# Designing a nanobody against a DUF2188 protein

The target is a DUF2188 domain-containing protein from Cryobacterium glaciale.

Target sequence: MATGDISTYNEDGTWKSAVEGSSRAAHVGGTKAEQQAIGKDLAKGRRVEHTVRNLNGQIAQKNSYGNDAYPPAG

Starting nanobody, numbered sequentially along the chain: DVQLVESGGGLVQAGGSLGLSCAASGTIDNIIATGWYRQAPGKQREMVATSTSSGNTFYADSAKGRFTISRDNAKNTVYLQMNSLKPEDTAVYYCNYVDLDYYEEYESYWGQGTQVTVSS

Predicted structure:
């Protein structure tokens, strides 16, 4: 099952953000910094994890935006 | 199907202002992002401004401080107010809507574009 988490990555020179497991990007374009900010916002709105990948596909950043309990159990 | 109708383009003097609008028709159930892109002759299409479903806005560095994106959700319309225009802003401007379906698959819709020309 797809988790609903958002990944920001580069594909063929284009920065994109997509739900993990989706065949289509949720948003495309801009610089890495711009698309990373958009991907973060999408992940916050969906309360899921946001993963940013380097050009080589390795994870550069990973942040969680409420996939944990809200309010946190402790 | 969703159809996008852009308007507001034209010829303006450097330092001037233009307001673009893009009205969406048809069914768009779950807009996750909408925004404006531009393409100058001989260049790749670039993102200019994005508004996400959270209500937050994002701008390319070339547009920050000069352009403002806004939405009227009741009319399914997105706007781009462009101030302090420069000749380098000359391009065809495209609006974009991104919808998310039940299966978490994205659909992207594009307008036909509206020409903005900024003369010195």
């Amino acid at each position: 099952m797809a988790t609903g988490d958002i990944s920001t990555y580069n594909e063929d020179g284009t920065w994109k953000s997509a739900v993990e497991g989706s065949s289509r990007a949720a948003h495309v374009g801009g610089t890495k910094a711009e698309q990373q900010a958009i991907g973060k916002d999408l992940a916050k709105g969906r309360r899921v994890e946001h993963t940013v990948r380097n050009l080589n596909g390795q994870i550069a950043q990973k942040n969680s935006y409420g996939n944990d309990a809200y309010p946190p159990a402790g | 199907d969703v159809q996008l109708v852009e308007s507001g383009g034209g010829l303006v003097q450097a330092g001037g202002s233009l307001g673009l609008s893009c009205a969406a028709s048809g069914t768009i159930d779950n807009i996750i992002a909408t925004g404006w892109y531009r393409q100058a002759p001989g260049k790749q299409r670039e993102m200019v401004a994005t508004s996400t479903s959270s209500g937050n806005t994002f701008y390319a560095d070339s547009a920050k401080g000069r352009f403002t994106i806004s939405r009227d959700n009741a009319k399914n319309t997105v706007y781009l107010q462009m101030n302090s225009l420069k000749p380098e802003d000359t391009a065809v401007y495209y609006c974009n809507y991104v919808d998310l379906d039940y299966y978490e698959e994205y659909e992207s819709y594009w307008g036909q574009g509206t020409q903005v020309t900024v003369s010195s």

All structures and binding effects here are computed rather than measured.

## Design 1

Problem: In CDR2, T52 hydrogen-bonds to target D41, F58 packs on target A37, I38 and D41, and Y59 grazes target E34. In CDR3, V98 rests on target A26. Is T52→G + F58→L + Y59→F + V98→I a help, a hindrance or neither?

Solution: A predicted hindrance, so the start remains the working design. No reliable pose emerges; trimming two contacts with the target's helix may be responsible.

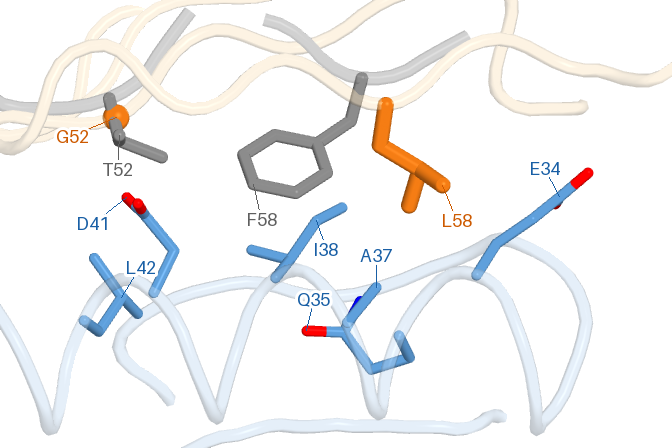
F58→L and T52→G overlaid on the earlier pose near target I38 and D41, with old side chains gray, new ones orange and target residues blue. These views use one predicted model apiece and draw its polar contacts as dashes; some don't hold up in repeat predictions, and the text doesn't count them.

## Design 2

Problem: A33 in CDR1 grazes target H27, T50 in CDR2 hydrogen-bonds to it, and L100 in CDR3 brushes target R46. Does A33→V + T50→S + V98→I + L100→E strengthen binding?

Solution: No, predicted binding weakens and the pose is uncertain. Serine lacks threonine's methyl, which may matter against target I38.

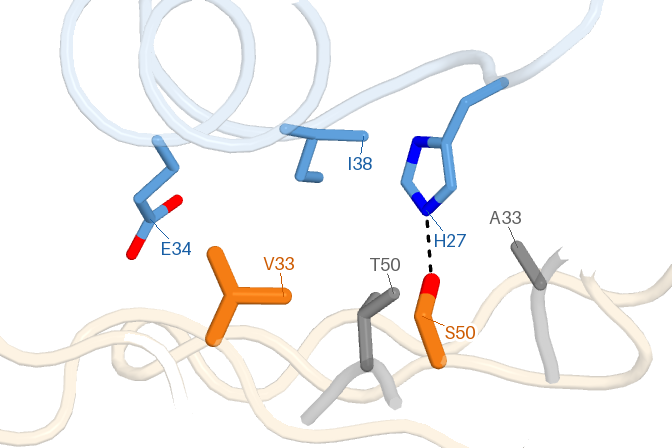
T50→S and A33→V near target H27 and I38.

## Design 3

Problem: T50 packs on target H27 and I38, and V98 on target A26. If built, would T50→D + V98→N beat the working design?

Solution: Probably not; it is predicted to fall far short, with no dependable pose. Burying a charge and an amide against largely nonpolar surface is likely costly.

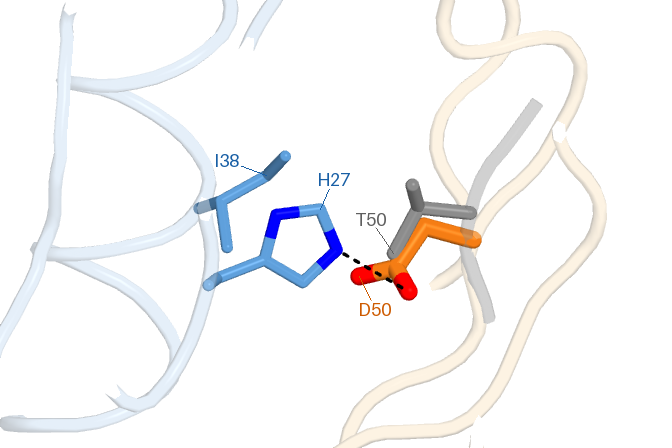
T50→D beside target H27 and I38.

## Design 4

Problem: A33 only skims target H27, and D101 in CDR3 has no lasting contact. What is your verdict on A33→V + D101→N?

Solution: A predicted help, and the new working design. The pose shifts: V33 packs on target H27, I38 and L42, and L100 reaches target G45, while T50 loses target H27. Valine plausibly fills a hydrophobic gap, though N101, still without steady contact, could contribute.

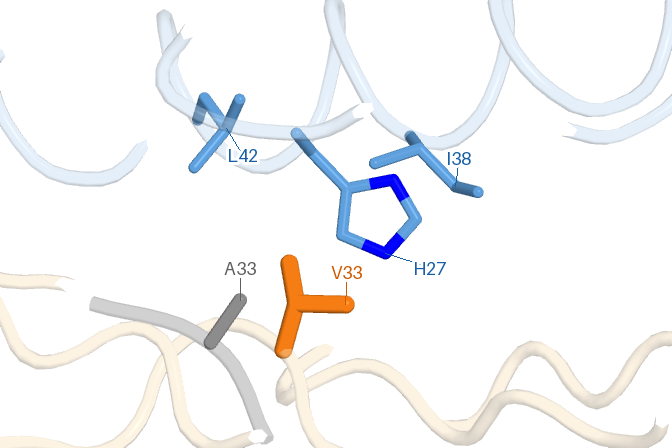
A33→V among target H27, I38 and L42.

## Design 5

Problem: I32 in CDR1 packs on target D41 and L42, while S108 in CDR3 makes no steady contact. Does I32→R + S108→L tighten binding?

Solution: No, predicted binding stays about the same, and neither swap is kept. R32 forms a salt bridge with target D41 and L108 packs on target A26, but lost packing may offset these gains.

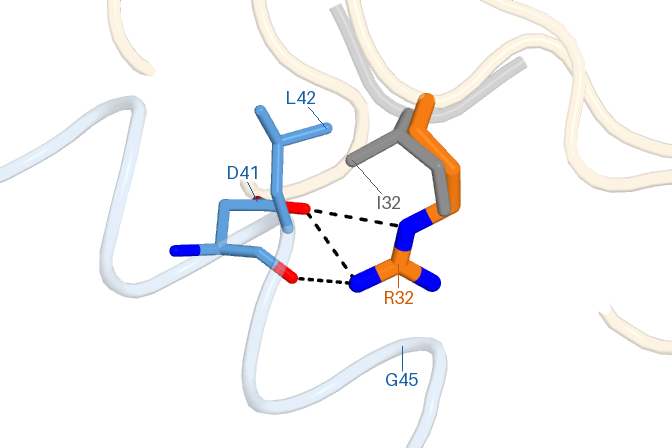
I32→R near target D41, L42 and G45.

## Design 6

Problem: T52 bonds to target D41, and F58 covers target E34, A37 and I38. Y106 in CDR3 packs on target I6, V19, A26, L42 and R46, and bonds to L42's backbone. Would T52→D + F58→K + Y106→F outdo the working design?

Solution: Probably not; the prediction is far worse, without a credible pose. Aspartate may repel target D41, and lysine is a poor substitute for a packed ring.

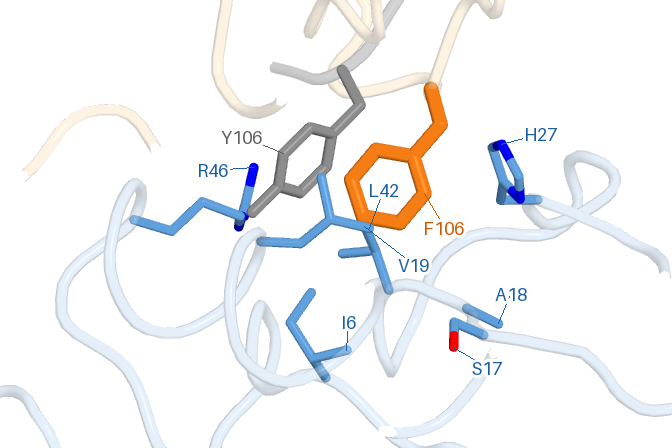
Y106→F near target I6, V19, L42 and R46.

## Design 7

Problem: S54 in CDR2 hydrogen-bonds to target D41, and L100 lies against target G45 and R46. Does S54→N + Y59→F + L100→V + Y106→F help, hinder or do neither?

Solution: It is predicted to hinder, leaving the pose unresolved. Asparagine may fit serine's spot poorly, or valine may not reach as far as leucine.

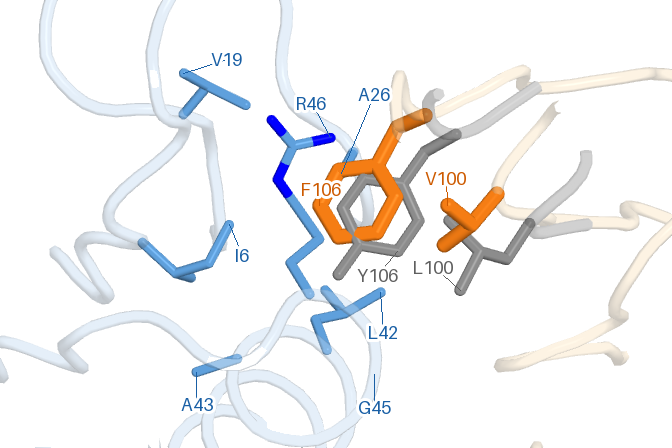
Y106→F and L100→V near target V19, L42, G45 and R46.

## Design 8

Problem: V33 nestles among target H27, I38 and L42, while Y59 hardly meets target E34. Does V33→Y + Y59→R strengthen binding?

Solution: No, predicted binding is much weaker, with no trustworthy pose. Tyrosine is probably too bulky for valine's niche, though arginine may share the blame.

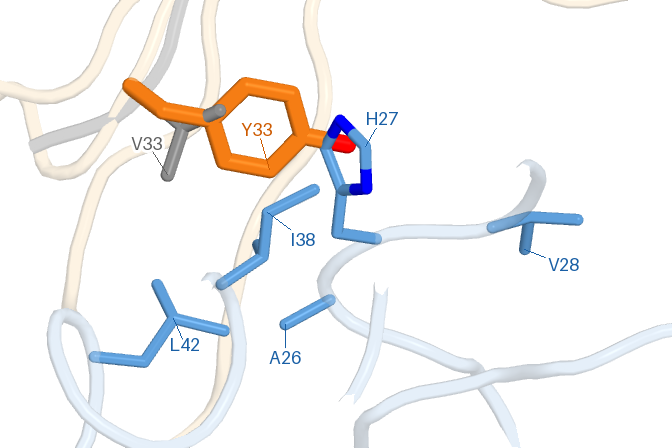
V33→Y overlaid on the earlier pose near target H27, I38 and L42.

## Design 9

Problem: S54 bonds to target D41, and Y59 sits at the fringe by target E34. Would S54→K + Y59→F beat the working design?

Solution: Probably not; it is predicted to trail far behind, and no pose is convincing. Despite its complementary charge, lysine may be too long to replace serine's close hydrogen bond.

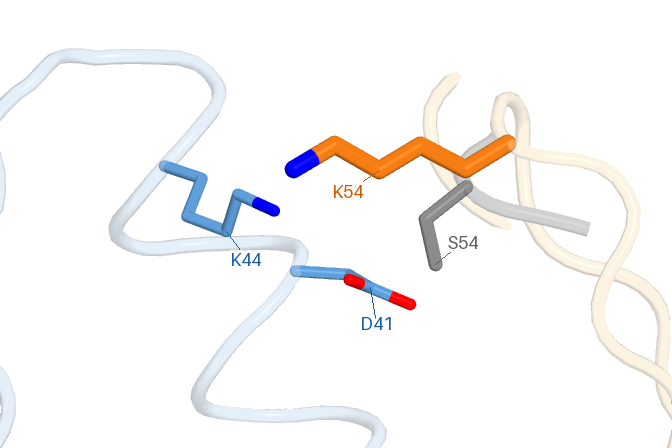
S54→K overlaid on the earlier pose near target D41 and K44.

## Design 10

Problem: V33 and Y106 both pack on target L42, while V98 now only grazes target A26, H27 and L42. How would you judge V33→I + V98→L + Y106→F?

Solution: Neither help nor hindrance in the prediction, so the working design stands. I33 keeps target H27 and I38 but loses L42, L98 remains marginal, and F106 retains most of its packing without the hydrogen bond. These conservative swaps seem to preserve the hydrophobic fit.

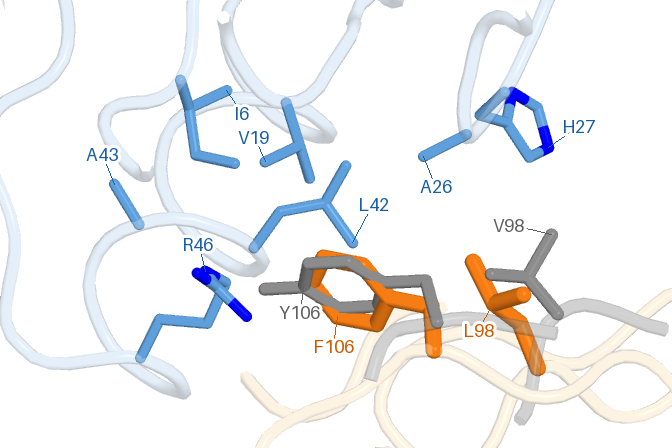
Y106→F and V98→L near target V19, A26 and L42.

## Design 11

Problem: V33 packs on target I38, T52 bonds to target D41, L100 leans on target R46, and S108 has no steady partner. Does V33→M + T52→N + L100→F + S108→N improve binding?

Solution: No, predicted binding drops sharply and the pose is unreliable. Larger side chains at three contact positions may crowd the interface.

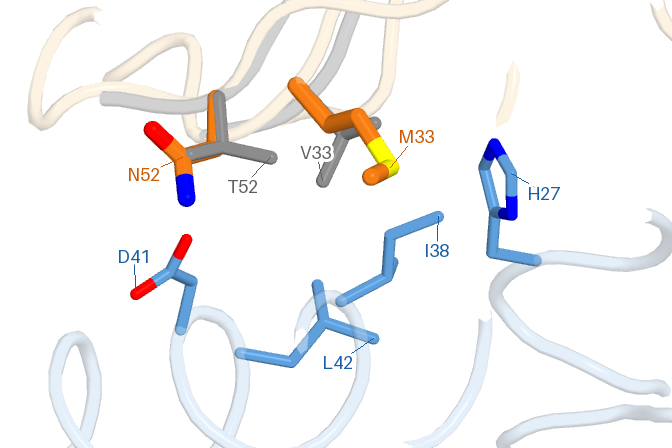
V33→M and T52→N overlaid on the earlier pose near target H27, I38 and D41.

## Design 12

Problem: T52 and F58 line the target's helix, at D41 and at E34, A37 and I38 respectively. Would T52→N + F58→N surpass the working design?

Solution: Probably not; it is predicted to be far weaker, with no settled pose. A small amide likely cannot replace the ring's broad nonpolar contact.

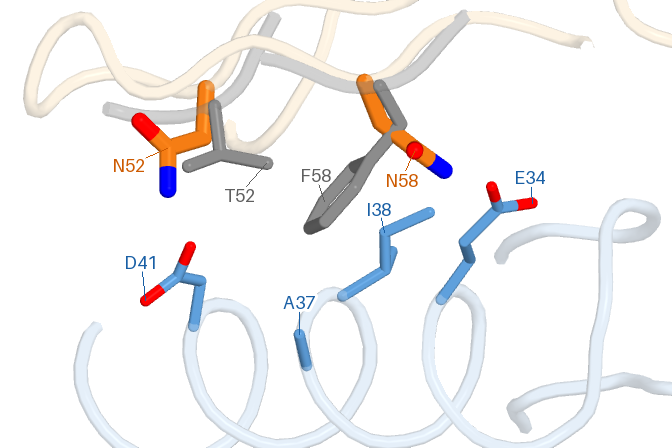
F58→N and T52→N overlaid on the earlier pose near target A37, I38 and D41.

## Design 13

Problem: V33, T50 and F58 all pack on target I38. Is V33→T + T50→G + F58→S a help, a hindrance or neither?

Solution: A large predicted hindrance, with no firm pose. Each swap removes nonpolar surface, probably leaving target I38 poorly covered.

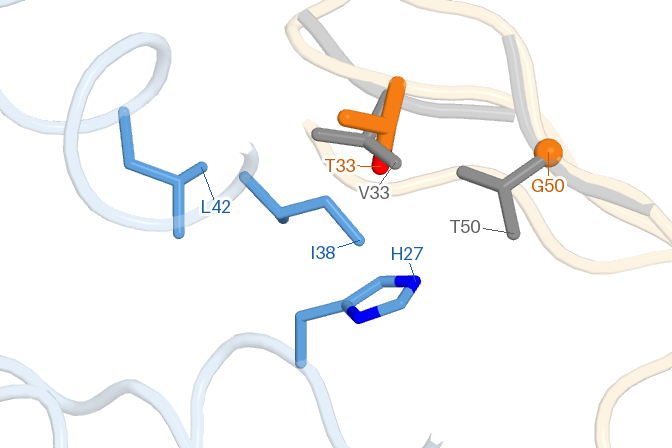
V33→T and T50→G overlaid on the earlier pose near target H27, I38 and L42.

## Design 14

Problem: Y59 brushes target E34, and Y106 lies in a largely hydrophobic patch, bonded to the backbone of target L42. Does Y59→F + Y106→F strengthen binding?

Solution: Yes, predicted binding strengthens, and this becomes the working design. F106 keeps the packing but loses the hydrogen bond, and F59 stays peripheral. The patch may prefer a plain ring, though the contacts do not explain the gain. Earlier losses containing these swaps probably came from their companions.

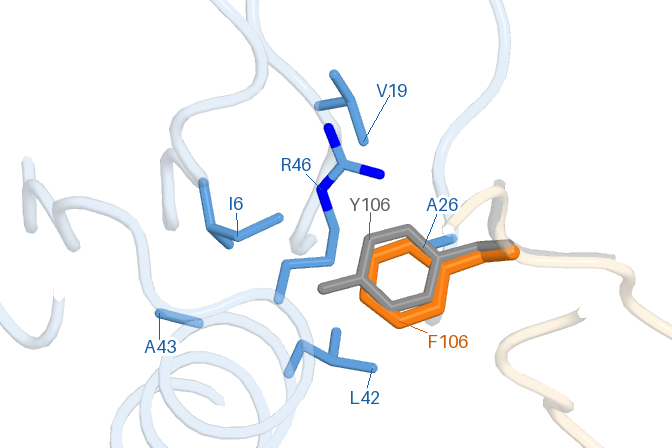
Y106→F among target I6, V19, A26, L42 and R46.

## Design 15

Problem: The backbone of E104 in CDR3 bonds to target R46, and S108 skims target A26. Would E104→N + S108→L beat the working design?

Solution: Probably not; they are predicted to be even, so neither swap stays. N104 adds packing and a hydrogen bond with target R46, and L108 packs on target A26. Extra contacts need not bring a net gain.

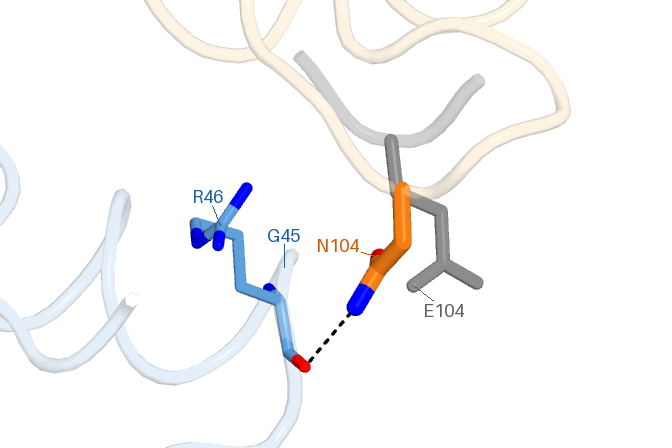
E104→N beside target G45 and R46.

## Design 16

Problem: T52 bonds to target D41, N56 in CDR2 grazes target A37 and D41, and V98 grazes target A26. What is your verdict on T52→G + N56→I + V98→L?

Solution: A predicted help, carried forward as the working design. I56 packs on target A37 and L98 on target A26. G52 gives up the bond to target D41, but the backbone of binder S53 makes one, and framework Y37 loses its hydrogen bonds. Glycine may let the loop settle differently, so T52→G alone seems unlikely to explain design 1.

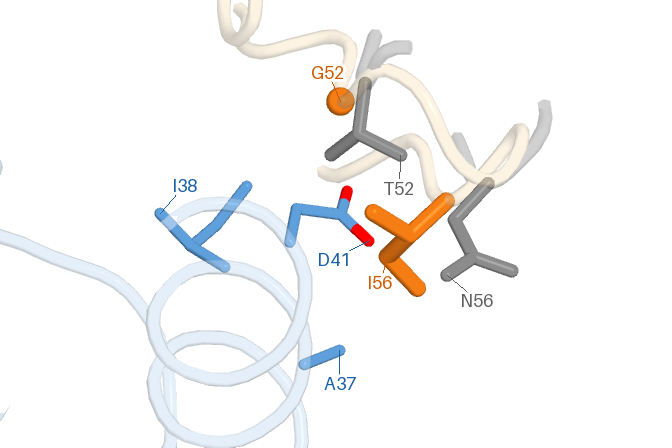
T52→G and N56→I near target A37, I38 and D41.

## Design 17

Problem: D29 and T34 in CDR1 and Y103 in CDR3 have no steady contacts, while E104 holds target R46 through its backbone. Does D29→Y + T34→M + Y103→W + E104→G strengthen binding?

Solution: Yes, in the prediction, making this the working design. G104 keeps the backbone bond, which needs no side chain, and W103 just brushes target Y70. Y29 and M34 make no steady contact, so the cause of the gain is unclear.

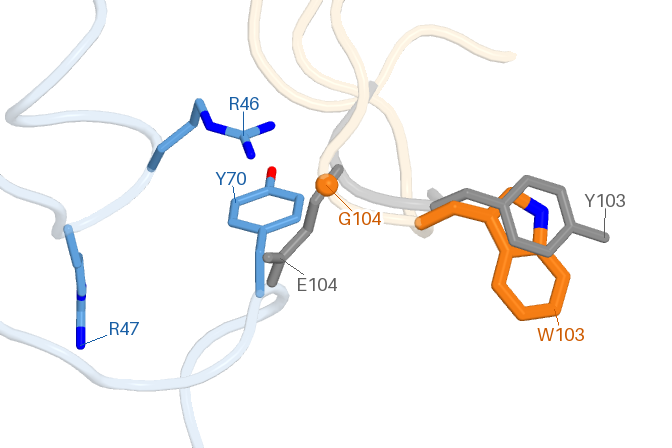
E104→G and Y103→W near target R46, R47 and Y70.

## Design 18

Problem: Y29 has no steady partner, L100 packs on target G45 and R46, and E105 in CDR3 grazes target R46. Would Y29→I + L100→D + E105→M beat the working design?

Solution: Probably not; it is predicted to fall short. D100 forms a salt bridge with target R46 and a hydrogen bond to target Y70, while I29 and M105 add no firm contact. Those polar bonds may not repay the loss of leucine's packing.

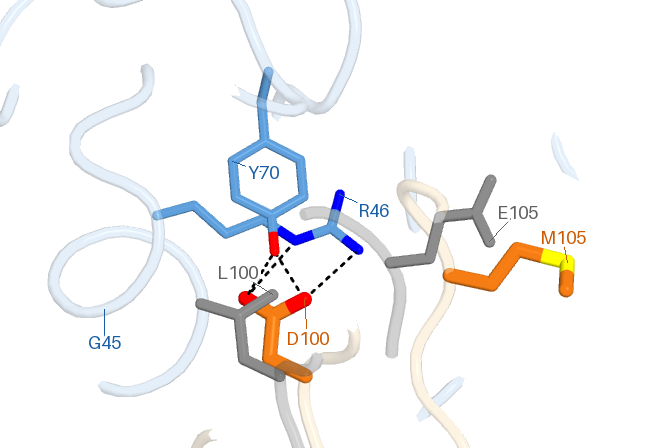
L100→D and E105→M near target G45, R46 and Y70.

## What the target wants

Design 17 is the best overall, with a confidently modelled interface and predicted binding far better than the start. It carries the swaps from designs 4, 14, 16 and 17.

Final sequence: DVQLVESGGGLVQAGGSLGLSCAASGTIYNIIVMGWYRQAPGKQREMVATSGSSGITFFADSAKGRFTISRDNAKNTVYLQMNSLKPEDTAVYYCNYLDLNYWGEFESYWGQGTQVTVSS

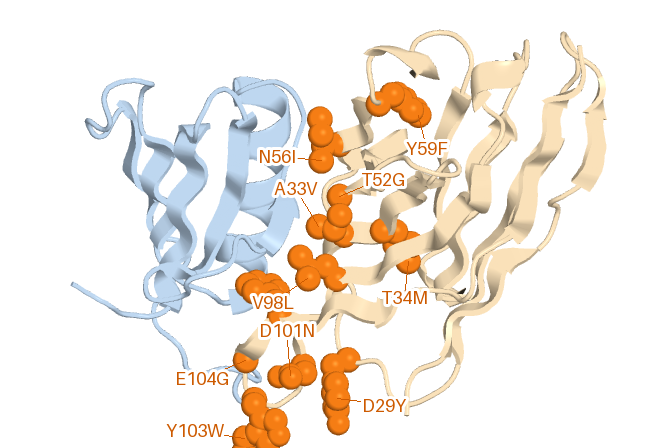
The final complex, with the target pale blue, the binder pale orange and side chains changed from the start as orange spheres.

The predictions favor close nonpolar packing. Compact, branched V33 and T50 cover target H27 and I38, with aromatic F58 also on I38. Binder I32, I56 and L98 meet target L42, A37 and A26 respectively. L100 rests on target G45 and R46, and the ring of F106 spans target I6, V19, L42 and R46.

The favored polar links are short ones: small S54 and the backbone of S53 hold target D41, and the backbone of G104 holds target R46.

Since swaps always came in groups, single-position lessons remain inferences. The predictions discourage tyrosine, methionine or threonine at binder position 33, aspartate or asparagine at 52, longer side chains at 54, and replacing T50, F58 or L100. Designs that traded packing for a salt bridge showed no predicted advantage.